# An antibody Fv against a DUF493 domain

The binder covers a stretch of β-sheet on a DUF493 domain-containing protein from Bdellovibrionota, together with neighbouring helices, loops and the C-terminal tail. This surface mixes exposed hydrophobic side chains with charged residues and accessible backbone.

Target sequence: MNDKLKELLDNEYVWPAHYTFKFIVSSDRLGELVEILGNGVEVKESAKGNYVSVTLHAKMDSSDEVLELYKRAAVVKGVISL

Starting Fv: VH: QVQLQESGPGLVKPSETLSLTCTVSGGSIDSGYYEWGWIRQPPGKGLEWIGSIINSIFIEYNPSLKSRVTISVDTSKNQFSLKMNSMTAADTAVYYCARRRTGPFYPSGGLIKNGGFYWGQGTLVTVSS VL: QSALTQPPSVSGAPGQRVAISCTGSSANIGSEEGVHWYQQLPRTAPKLLIYGNSKRASGVPDRFSGSQSGTSASLVITGLQPEDEADYFCQSYDDNLDAYVFGTGTKVTVL

In silico complex, binder last:
């Protein structure tokens, strides 16, 4: 799974590159996700308001760095990586 | 292969509410990472995105339409629906439901975070007295 | 309403090359969403041809190709066939409008 995603990232990107992370998380867990992603995230509320979409535009040095951030974000219960 | 089929009335009176349903077959609406959307096309004109629901939980609407639009999902029927209030003649269009994959990779190979839309057959909705 | 502009029509004889431009802005075509292209045969639903600027959807012949540079994208059809006569739309996401946006459409006529 991670090895296949690493290959896909390396085939699609020439590092360093700008990469866009997008997540969906429940509104009450937004703070947990922001602690991981840092400042500078863009947050949009779902029309129902129970969930938010969180976008981080970041310059990444490698596919390993991208995968590490996905791994760190995944510790937030119920987070969906897009 | 996943199939999308629109259903609902072909005629709506002015000021009334349009109600359409998209039935999904060949796959589950809440499996995987998919965006399920509504897109319309006035006769002889271009395409306009109405709104989407992502993973059955996150809803976005076209800001130009959002005051009139509600999208909902019924996972038990494998369906998602569109309601659009206060219909006028300008809302006469073919209405399509559509699907696109979201997430960090595409199943058919290659890294694709944002796939294109795969469309249903469309249903003509005419707004007329 | 549409932030993406296409020529209204292009034409070519069978076997020729035609190109369809899609012009937008850094808020849409230049974004990470990229550009998708759809073929719409008369009285049918749009069909995905190209996604992510240049990737062909399954079953799409290799005579269709897409590219993107700056705030413009292009769909090229080589070896034009009579069945290619259709409307073609580009599509992206516009970060300022917070919406998917579609091009104005191009009718391809095969002479």
């Amino acid at each position: 799974m991670n090895d296949k995603l690493k290959e896909l990232l390396d085939n699609e990107y020439v590092w360093p590159a700008h990469y866009t992370f997008k997540f969906i998380v429940s509104s009450d867990r937004l703070g947990e996700l922001v602690e991981i992603l840092g400042n500078g995230v863009e947050v949009k509320e779902s029309a129902k308001g129970n969930y938010v979409s969180v976008t981080l535009h970041a310059k990444m040095d490698s596919s390993d760095e991208v995968l590490e951030l996905y791994k760190r974000a995944a510790v937030v219960k119920g987070v969906i990586s897009l | 292969q996943v199939q999308l089929q629109e259903s609902g009335p072909g005629l709506v009176k002015p000021s009334e509410t349009l109600s359409l349903t998209c039935t999904v077959s060949g796959g589950s609406i809440d499996s995987g990472y998919y965006e399920w959307g509504w897109i319309r096309q006035p006769p002889g004109k271009g395409l306009e995105w109405i709104g989407s629901i992502i993973n059955s939980i996150f809803i976005e609407y076209n800001p130009s339409l959002k005051s009139r639009v509600t999208i909902s999902v019924d996972t038990s029927k494998n369906q998602f629906s569109l309601k659009m209030n206060s219909m006028t003649a300008a809302d006469t269009a073919v209405y399509y439901c559509a699907r696109r994959r979201t997430g960090p990779f595409y199943p058919s190979g290659g890294l694709i975070k944002n796939g294109g839309f795969y469309w249903g057959q469309g249903t003509l909705v005419t707004v007329s007295s | 309403q549409s932030a993406l502009t296409q020529p209204p029509s292009v034409s070519g004889a069978p076997g020729q090359r035609v190109a369809i431009s899609c012009t937008g802005s850094s808020a849409n075509i230049g974004s990470e969403e990229g550009v998708h292209w759809y073929q719409q045969l008369p009285r049918t639903a749009p069909k995905l041809l190209i996604y992510g600027n240049s990737k062909r959807a399954s079953g799409v012949p290799d005579r269709f190709s897409g590219s993107q540079s700056g705030t413009s994208a292009s769909l090229v059809i080589t070896g034009l066939q009579p069945e290619d006569e259709a409307d073609y739309f580009c599509q992206s996401y516009d970060d300022n409008l917070d919406a998917y946006v579609f091009g104005t459409g191009t009718k391809v006529t095969v002479l």

All structures and all shifts in binding described here come from computation, and none has been checked by experiment. Binder residues are marked HC (heavy chain) or LC (light chain) and numbered sequentially along each chain, not by an antibody scheme. Each candidate is made from the working design, the best one so far.

## CDR-H2 and the light-chain contacts on the sheet

Candidate 1 combines HC Tyr33Phe in CDR-H1 with HC Ile57Phe in CDR-H2 and is predicted to bind far worse. In the starting design, HC Tyr33 rests on target Ile80, and HC Ile57 lies against target Ile24 and Tyr51. The mutant cannot be placed reliably on the target, so its contacts are unknown. Crowding by the new ring at HC 57 is plausible, but the missing hydroxyl at HC 33 could also matter.

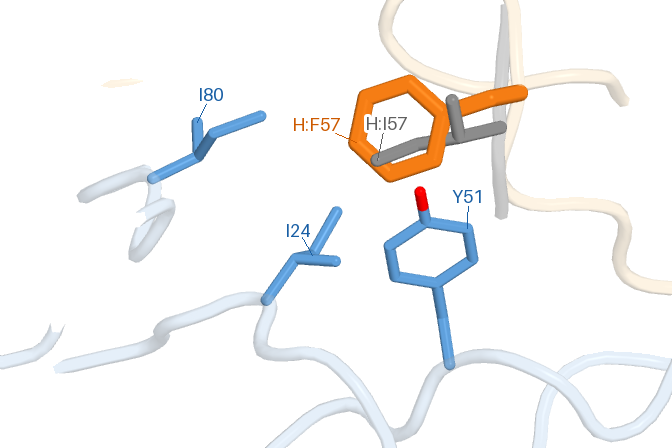
HC Ile57Phe, with the old side chain in gray, the new one in orange, and target Ile24, Tyr51 and Ile80 in blue. In every panel, a dashed line is a polar contact in that particular model; the text counts only contacts that most of the models share.

Candidate 2 carries HC Ile59Phe in CDR-H2, HC Leu111His in CDR-H3 and LC Glu32Tyr in CDR-L1, a set predicted to be beneficial. HC Phe59 keeps the backbone hydrogen bonds to target Ser46 and Ala47 and still leans on Lys48. HC His111 trades packing against target Leu8, Leu9 and Glu12 for a hydrogen bond to Glu12, while HC Ile112 takes over those leucines. LC Tyr32 gives up the glutamate's hydrogen bonds to target Thr20, bonds to it through its own backbone instead, and meets target His18. No single mutation can be credited, and all three enter the working design.

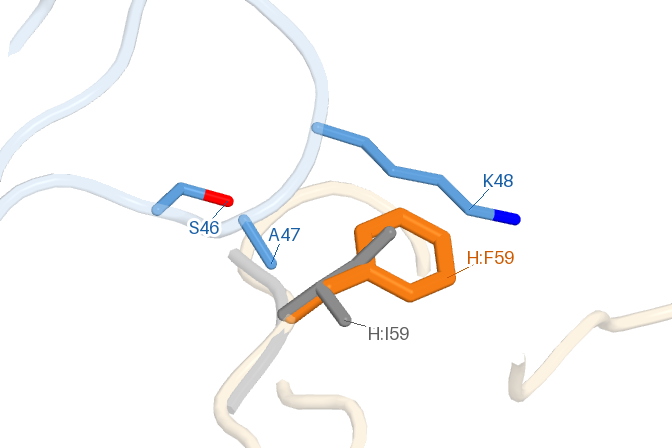
HC Ile59Phe beside target Ser46, Ala47 and Lys48.

With HC Ile57Val and LC Tyr32Asp, candidate 3 is predicted to bind better. The smaller valine preserves the contact with target Tyr51. LC Asp32 leaves target His18 and hydrogen-bonds to Tyr13 and to both the side chain and backbone of Thr20, donors that suit a short carboxylate. LC Asp95 also no longer sits close to the like-charged target Glu42. Either polar change may contribute, and both mutations are carried forward.

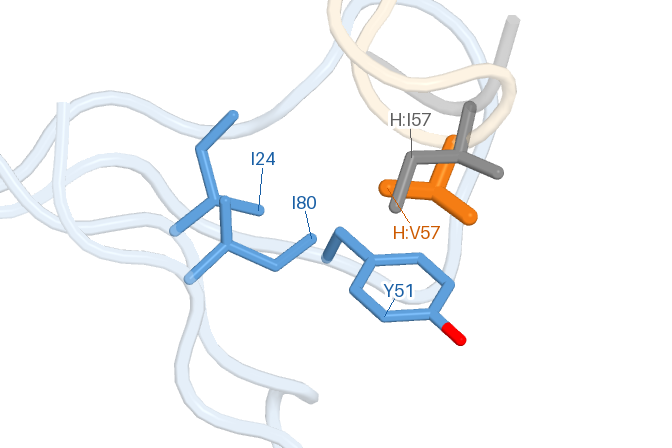
HC Ile57Val with target Ile24, Tyr51 and Ile80.

Candidate 4 pairs HC Phe58Leu in CDR-H2 with LC Lys55His in CDR-L2, and the pair is predicted to be deleterious. HC Phe58 spreads across target Ile24, Glu45, Ser46, Tyr51, Val52 and Ser53; leucine reaches most of this patch but misses Glu45. At LC 55, a salt bridge to target Glu12 becomes a hydrogen bond from a mostly uncharged histidine. Thinner packing and the lost charge pairing are both plausible costs, and neither mutation is kept.

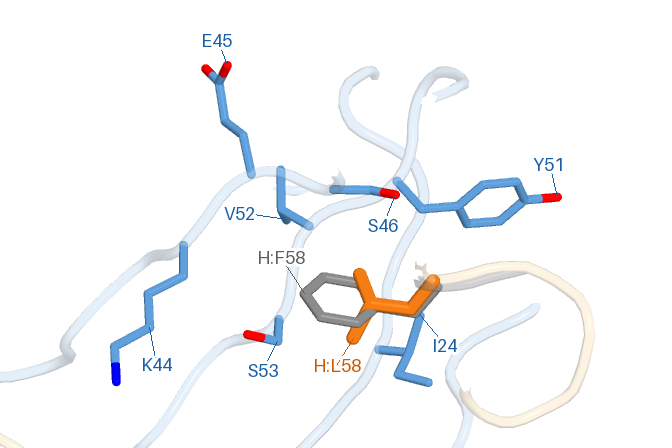
HC Phe58Leu among target Ile24, Lys44 to Ser46, and Tyr51 to Ser53.

LC Asp32Tyr and the CDR-L3 mutation LC Tyr93Asn, together candidate 5, are predicted to be neutral. LC Tyr32 returns to target His18 at the expense of the aspartate's bonds to Tyr13 and Thr20. LC Asn93 loses a glancing contact with target Lys44, which HC Glu60 now touches. The aspartate's hydrogen bonds therefore seem replaceable, at least in this combination. The working design stays as it is.

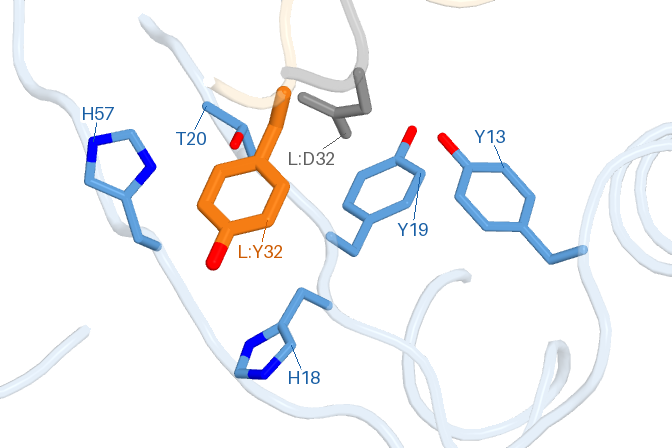
LC Asp32Tyr near target Tyr13, His18, Tyr19, Thr20 and His57.

Candidate 6 introduces HC Phe58Trp and, in CDR-H3, HC Gly103Asn; predicted binding is much worse. No dependable model of the complex emerges. Tryptophan may be too large for the sheet patch that phenylalanine covers. Equally, HC Gly103 skims target Ser81 and Leu82, where the loop may have no room for a side chain.

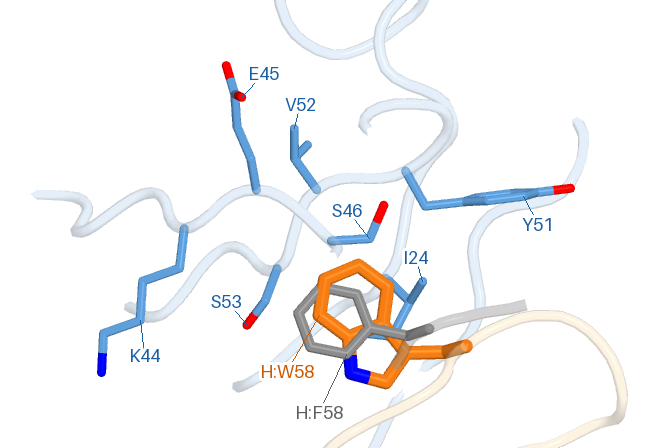
HC Phe58Trp with target Ile24, Lys44 to Ser46, and Tyr51 to Ser53.

In candidate 7, HC Phe58Ile with LC Tyr93Asp is predicted to be strongly deleterious. The binding geometry is again too uncertain to read. A β-branched isoleucine may fit the sheet poorly, though the replacement of LC Tyr93 beside target Lys44 cannot be excluded as the cause. Every substitution of HC Phe58 accompanies a loss, which suggests a preference for its flat ring, although none is tested alone.

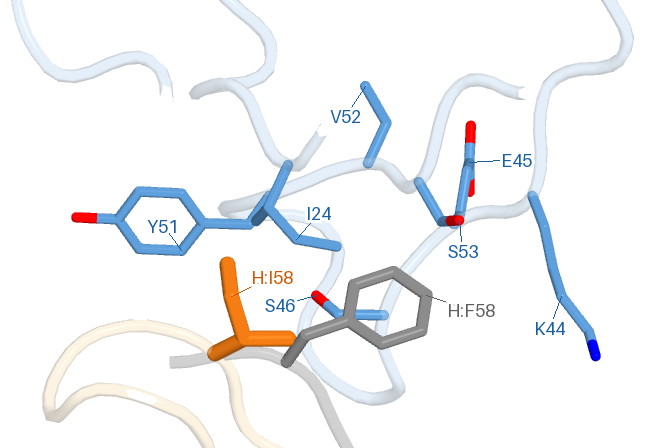
HC Phe58Ile and the target patch around Ile24, Glu45, Tyr51 and Ser53.

## The target's C-terminus and Ser46–Lys48 loop

Candidate 8, HC Thr102Asp in CDR-H3 plus LC Tyr93Val, is predicted to bind worse. Both threonine and aspartate only brush target Leu82. LC Val93 has no lasting contact where tyrosine grazes target Lys44, and HC Ile112 slips off target Leu8. A negative charge beside the hydrophobic terminal leucine may be unfavorable, but these small contact changes do not settle the cause.

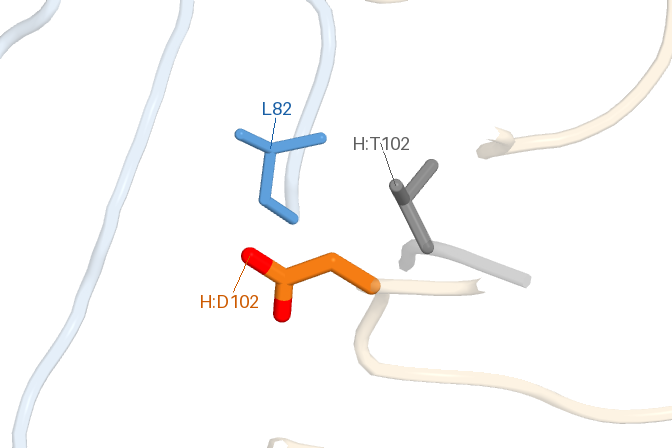
HC Thr102Asp next to target Leu82.

HC Phe59Leu and LC Asp32Ser make up candidate 9, whose predicted binding falls sharply. HC Leu59 retains the backbone bonds to target Ser46 and Ala47 and the contact with Lys48, but not the working design's packing against Ala47. The framework residue HC Ile71 also loses its backbone hydrogen bond to target Lys48. Meanwhile, LC Ser32 forfeits the bonds to target Tyr13 and Thr20, so either site could be responsible.

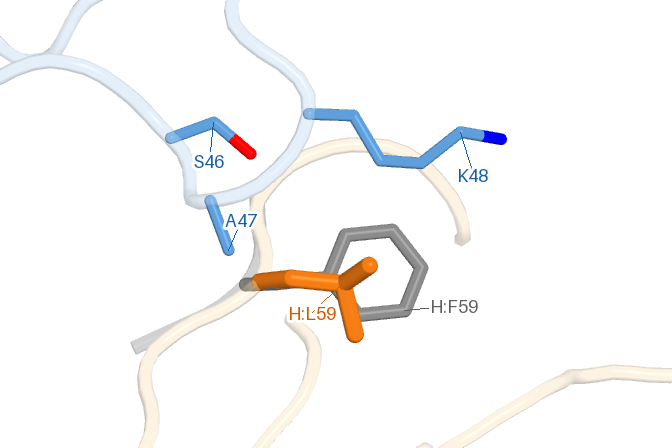
HC Phe59Leu at target Ser46, Ala47 and Lys48.

For candidate 10, the CDR-H3 mutations HC Thr102Ile and HC Pro104Leu are predicted to be neutral. HC Ile102 makes firmer contact with target Leu82, but HC Ile54 loses its own contact with that residue. HC Leu104 covers target Tyr70, Ser81 and Leu82, as proline does. Hydrophobic packing appears to be redistributed without a net gain, and the pair is not adopted.

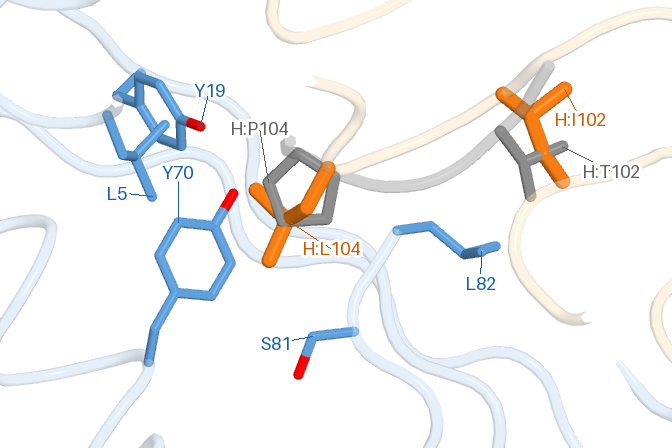
HC Pro104Leu and HC Thr102Ile with target Leu5, Tyr19, Tyr70, Ser81 and Leu82.

Candidate 11 joins HC Phe59Thr to LC Glu33Asp in CDR-L1 and is predicted to bind far worse. HC Thr59 keeps its backbone bonds but no longer lies against target Ala47 or Lys48, and the bond from HC Ile71 to Lys48 disappears. Neither acid at LC 33 touches the target consistently, making the missing ring the likelier cause.

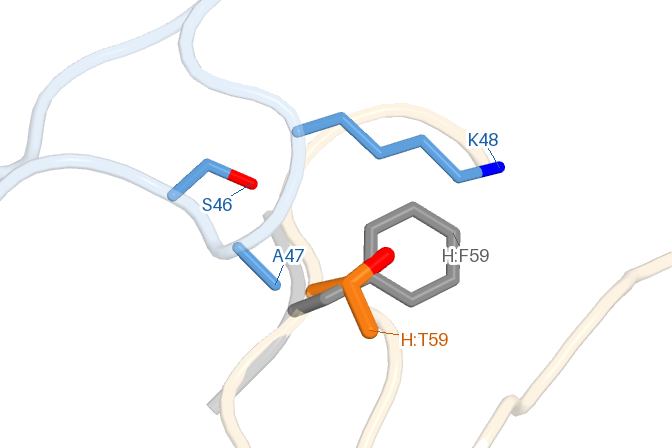
HC Phe59Thr alongside target Ser46, Ala47 and Lys48.

The combination of HC Phe59Ser and LC Glu33Gln, candidate 12, is predicted to be highly deleterious. Serine shows the same losses as threonine, while LC Gln33 makes only faint contact with target Thr20, Lys22 and His57. The backbone bonds at HC 59 survive every substitution, so they cannot explain the differences. Phenylalanine may instead support the target loop and hold Lys48 within reach of HC Ile71.

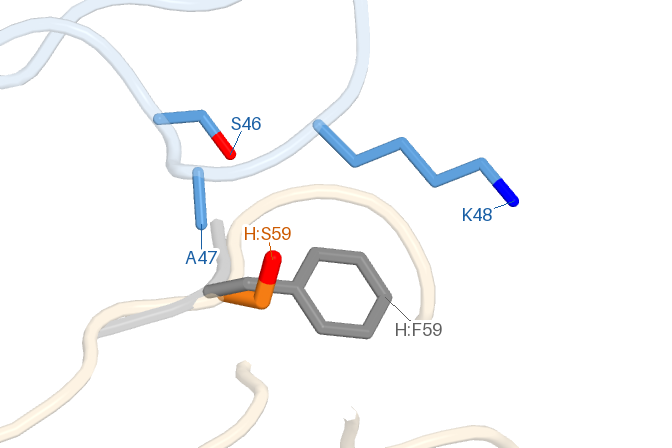
HC Phe59Ser shown with target Ser46, Ala47 and Lys48.

## CDR-H3 between the helices and the sheet

Candidate 13 adds HC Gly109Met and the reversion HC His111Leu, both in CDR-H3, and is predicted to bind better. In the working design, HC His111 by now only grazes target Leu8, and HC Gly109 has no stable contact. Neither new side chain engages the target steadily, so direct contacts do not explain the gain. Elsewhere, HC Phe105 reaches target Leu9 and Leu67, and LC Asp32 settles against target Tyr13. The mutations may reshape the loop and seat HC Phe105 more deeply against the helices. Both join the working design.

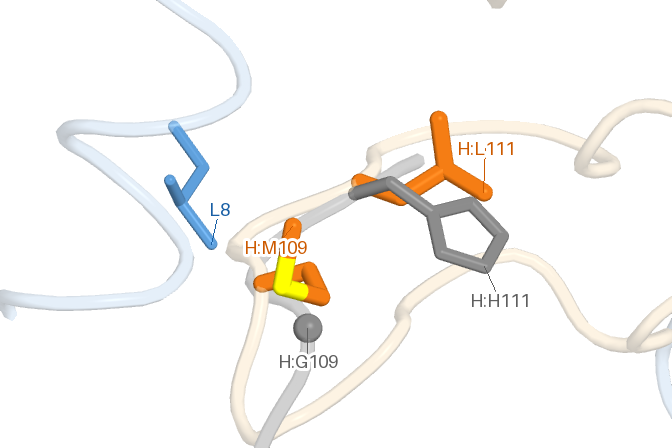
HC His111Leu and HC Gly109Met with target Leu8.

Candidate 14 changes CDR-H3 through HC Pro104Tyr, HC Tyr106Phe and HC Lys113Arg, with a strongly deleterious predicted effect. Beforehand, HC Pro104 nestles against target Tyr70, Ser81 and Leu82, while HC Lys113 lies along target Tyr19 and hydrogen-bonds to the backbone of Thr20. HC Tyr106 has no persistent partner on the target. The mutant yields no trustworthy complex for comparison.

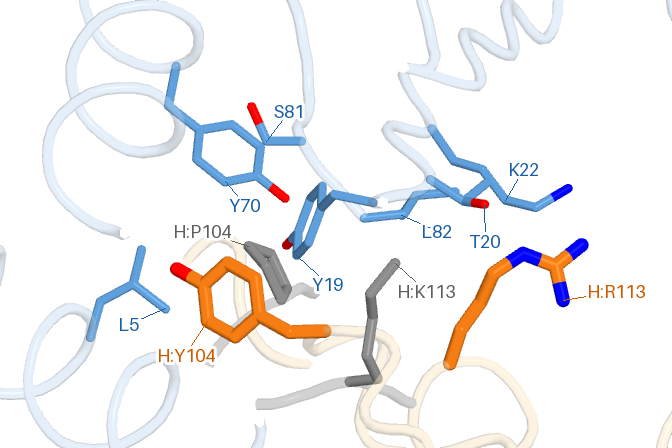
HC Pro104Tyr and HC Lys113Arg amid target residues including Tyr19, Thr20, Tyr70 and Leu82.

Carrying just HC Pro104Tyr and HC Lys113Arg, candidate 15 is also predicted to bind far worse. Its placement is likewise unresolved, but the loss evidently does not require HC Tyr106Phe. Since leucine is tolerated at HC 104 in candidate 10, tyrosine's bulk is a more likely problem than the removal of proline.

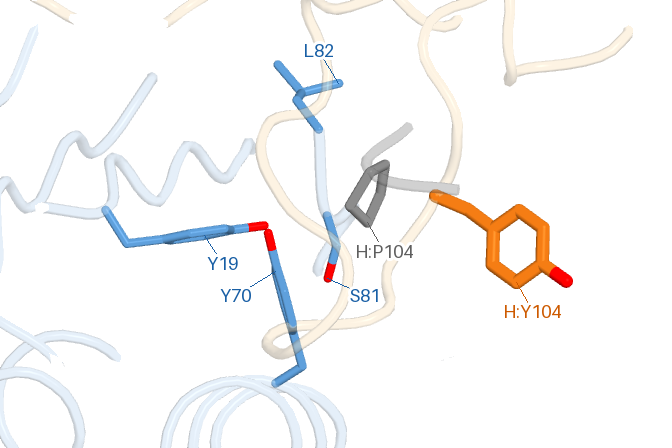
HC Pro104Tyr, laid onto the earlier design's pose, with target Tyr19, Tyr70, Ser81 and Leu82.

Candidate 16 combines HC Lys113Arg with LC Lys55Arg and is predicted to bind worse. HC Arg113 keeps the bond to the backbone of target Thr20 but shifts its packing from Tyr19 to Thr20. LC Arg55 preserves the salt bridge to target Glu12. The contacts gained in candidate 13 vanish, suggesting that a larger cation disturbs the surrounding fit. This milder loss also implicates HC Pro104Tyr, alone or together with the arginine, in the preceding result. The working design is unchanged.

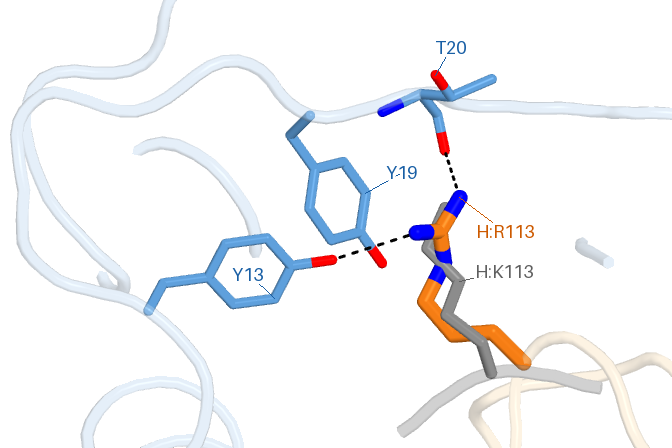
HC Lys113Arg near target Tyr13, Tyr19 and Thr20.

## The whole interface

The best design is candidate 13, which is predicted to bind far better than the start and has a confidently modelled interface. It carries HC Ile57Val, HC Ile59Phe, HC Gly109Met and LC Glu32Asp.

Final Fv: VH: QVQLQESGPGLVKPSETLSLTCTVSGGSIDSGYYEWGWIRQPPGKGLEWIGSIINSVFFEYNPSLKSRVTISVDTSKNQFSLKMNSMTAADTAVYYCARRRTGPFYPSMGLIKNGGFYWGQGTLVTVSS VL: QSALTQPPSVSGAPGQRVAISCTGSSANIGSDEGVHWYQQLPRTAPKLLIYGNSKRASGVPDRFSGSQSGTSASLVITGLQPEDEADYFCQSYDDNLDAYVFGTGTKVTVL

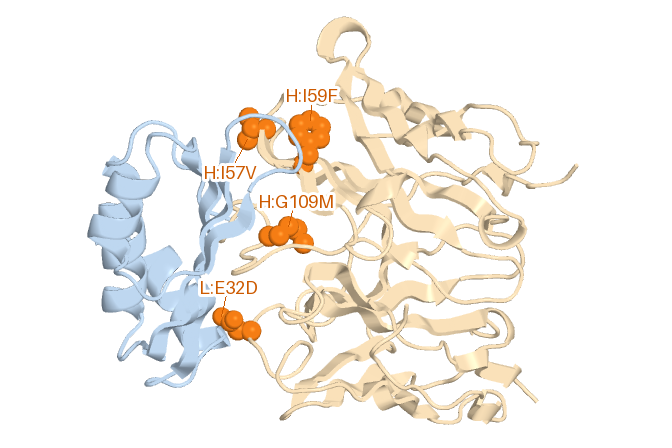
The final complex, with the target in pale blue, the binder in pale orange, and side chains that differ from the start as orange spheres.

The predictions favor a hydrophobic heavy-chain core with polar contacts around it, although preferences at single positions are inferred from combined mutations. In CDR-H2, they favor phenylalanine at HC 58 over the sheet and at HC 59 against target Ala47 and Lys48, with a compact aliphatic residue at HC 57. In CDR-H3, proline or leucine at HC 104 suits the target's C-terminus, HC Phe105 and HC Ile112 cover the helical leucines, and HC Lys113 reaches the backbone of target Thr20. HC Met109 and HC Leu111 appear to help indirectly as a pair.

Around this core, the favored design places LC Asp32 by target Tyr13 and Thr20, where tyrosine also seems tolerable. It pairs LC Lys55 with target Glu12, LC Glu33 with target Lys22, and HC Glu60 and LC Asp98 with target Lys44. The predictions argue against replacing HC Phe58, shrinking HC Phe59, putting aromatic rings at HC 57 or HC 104, and assuming that arginine can stand in for the interface lysines.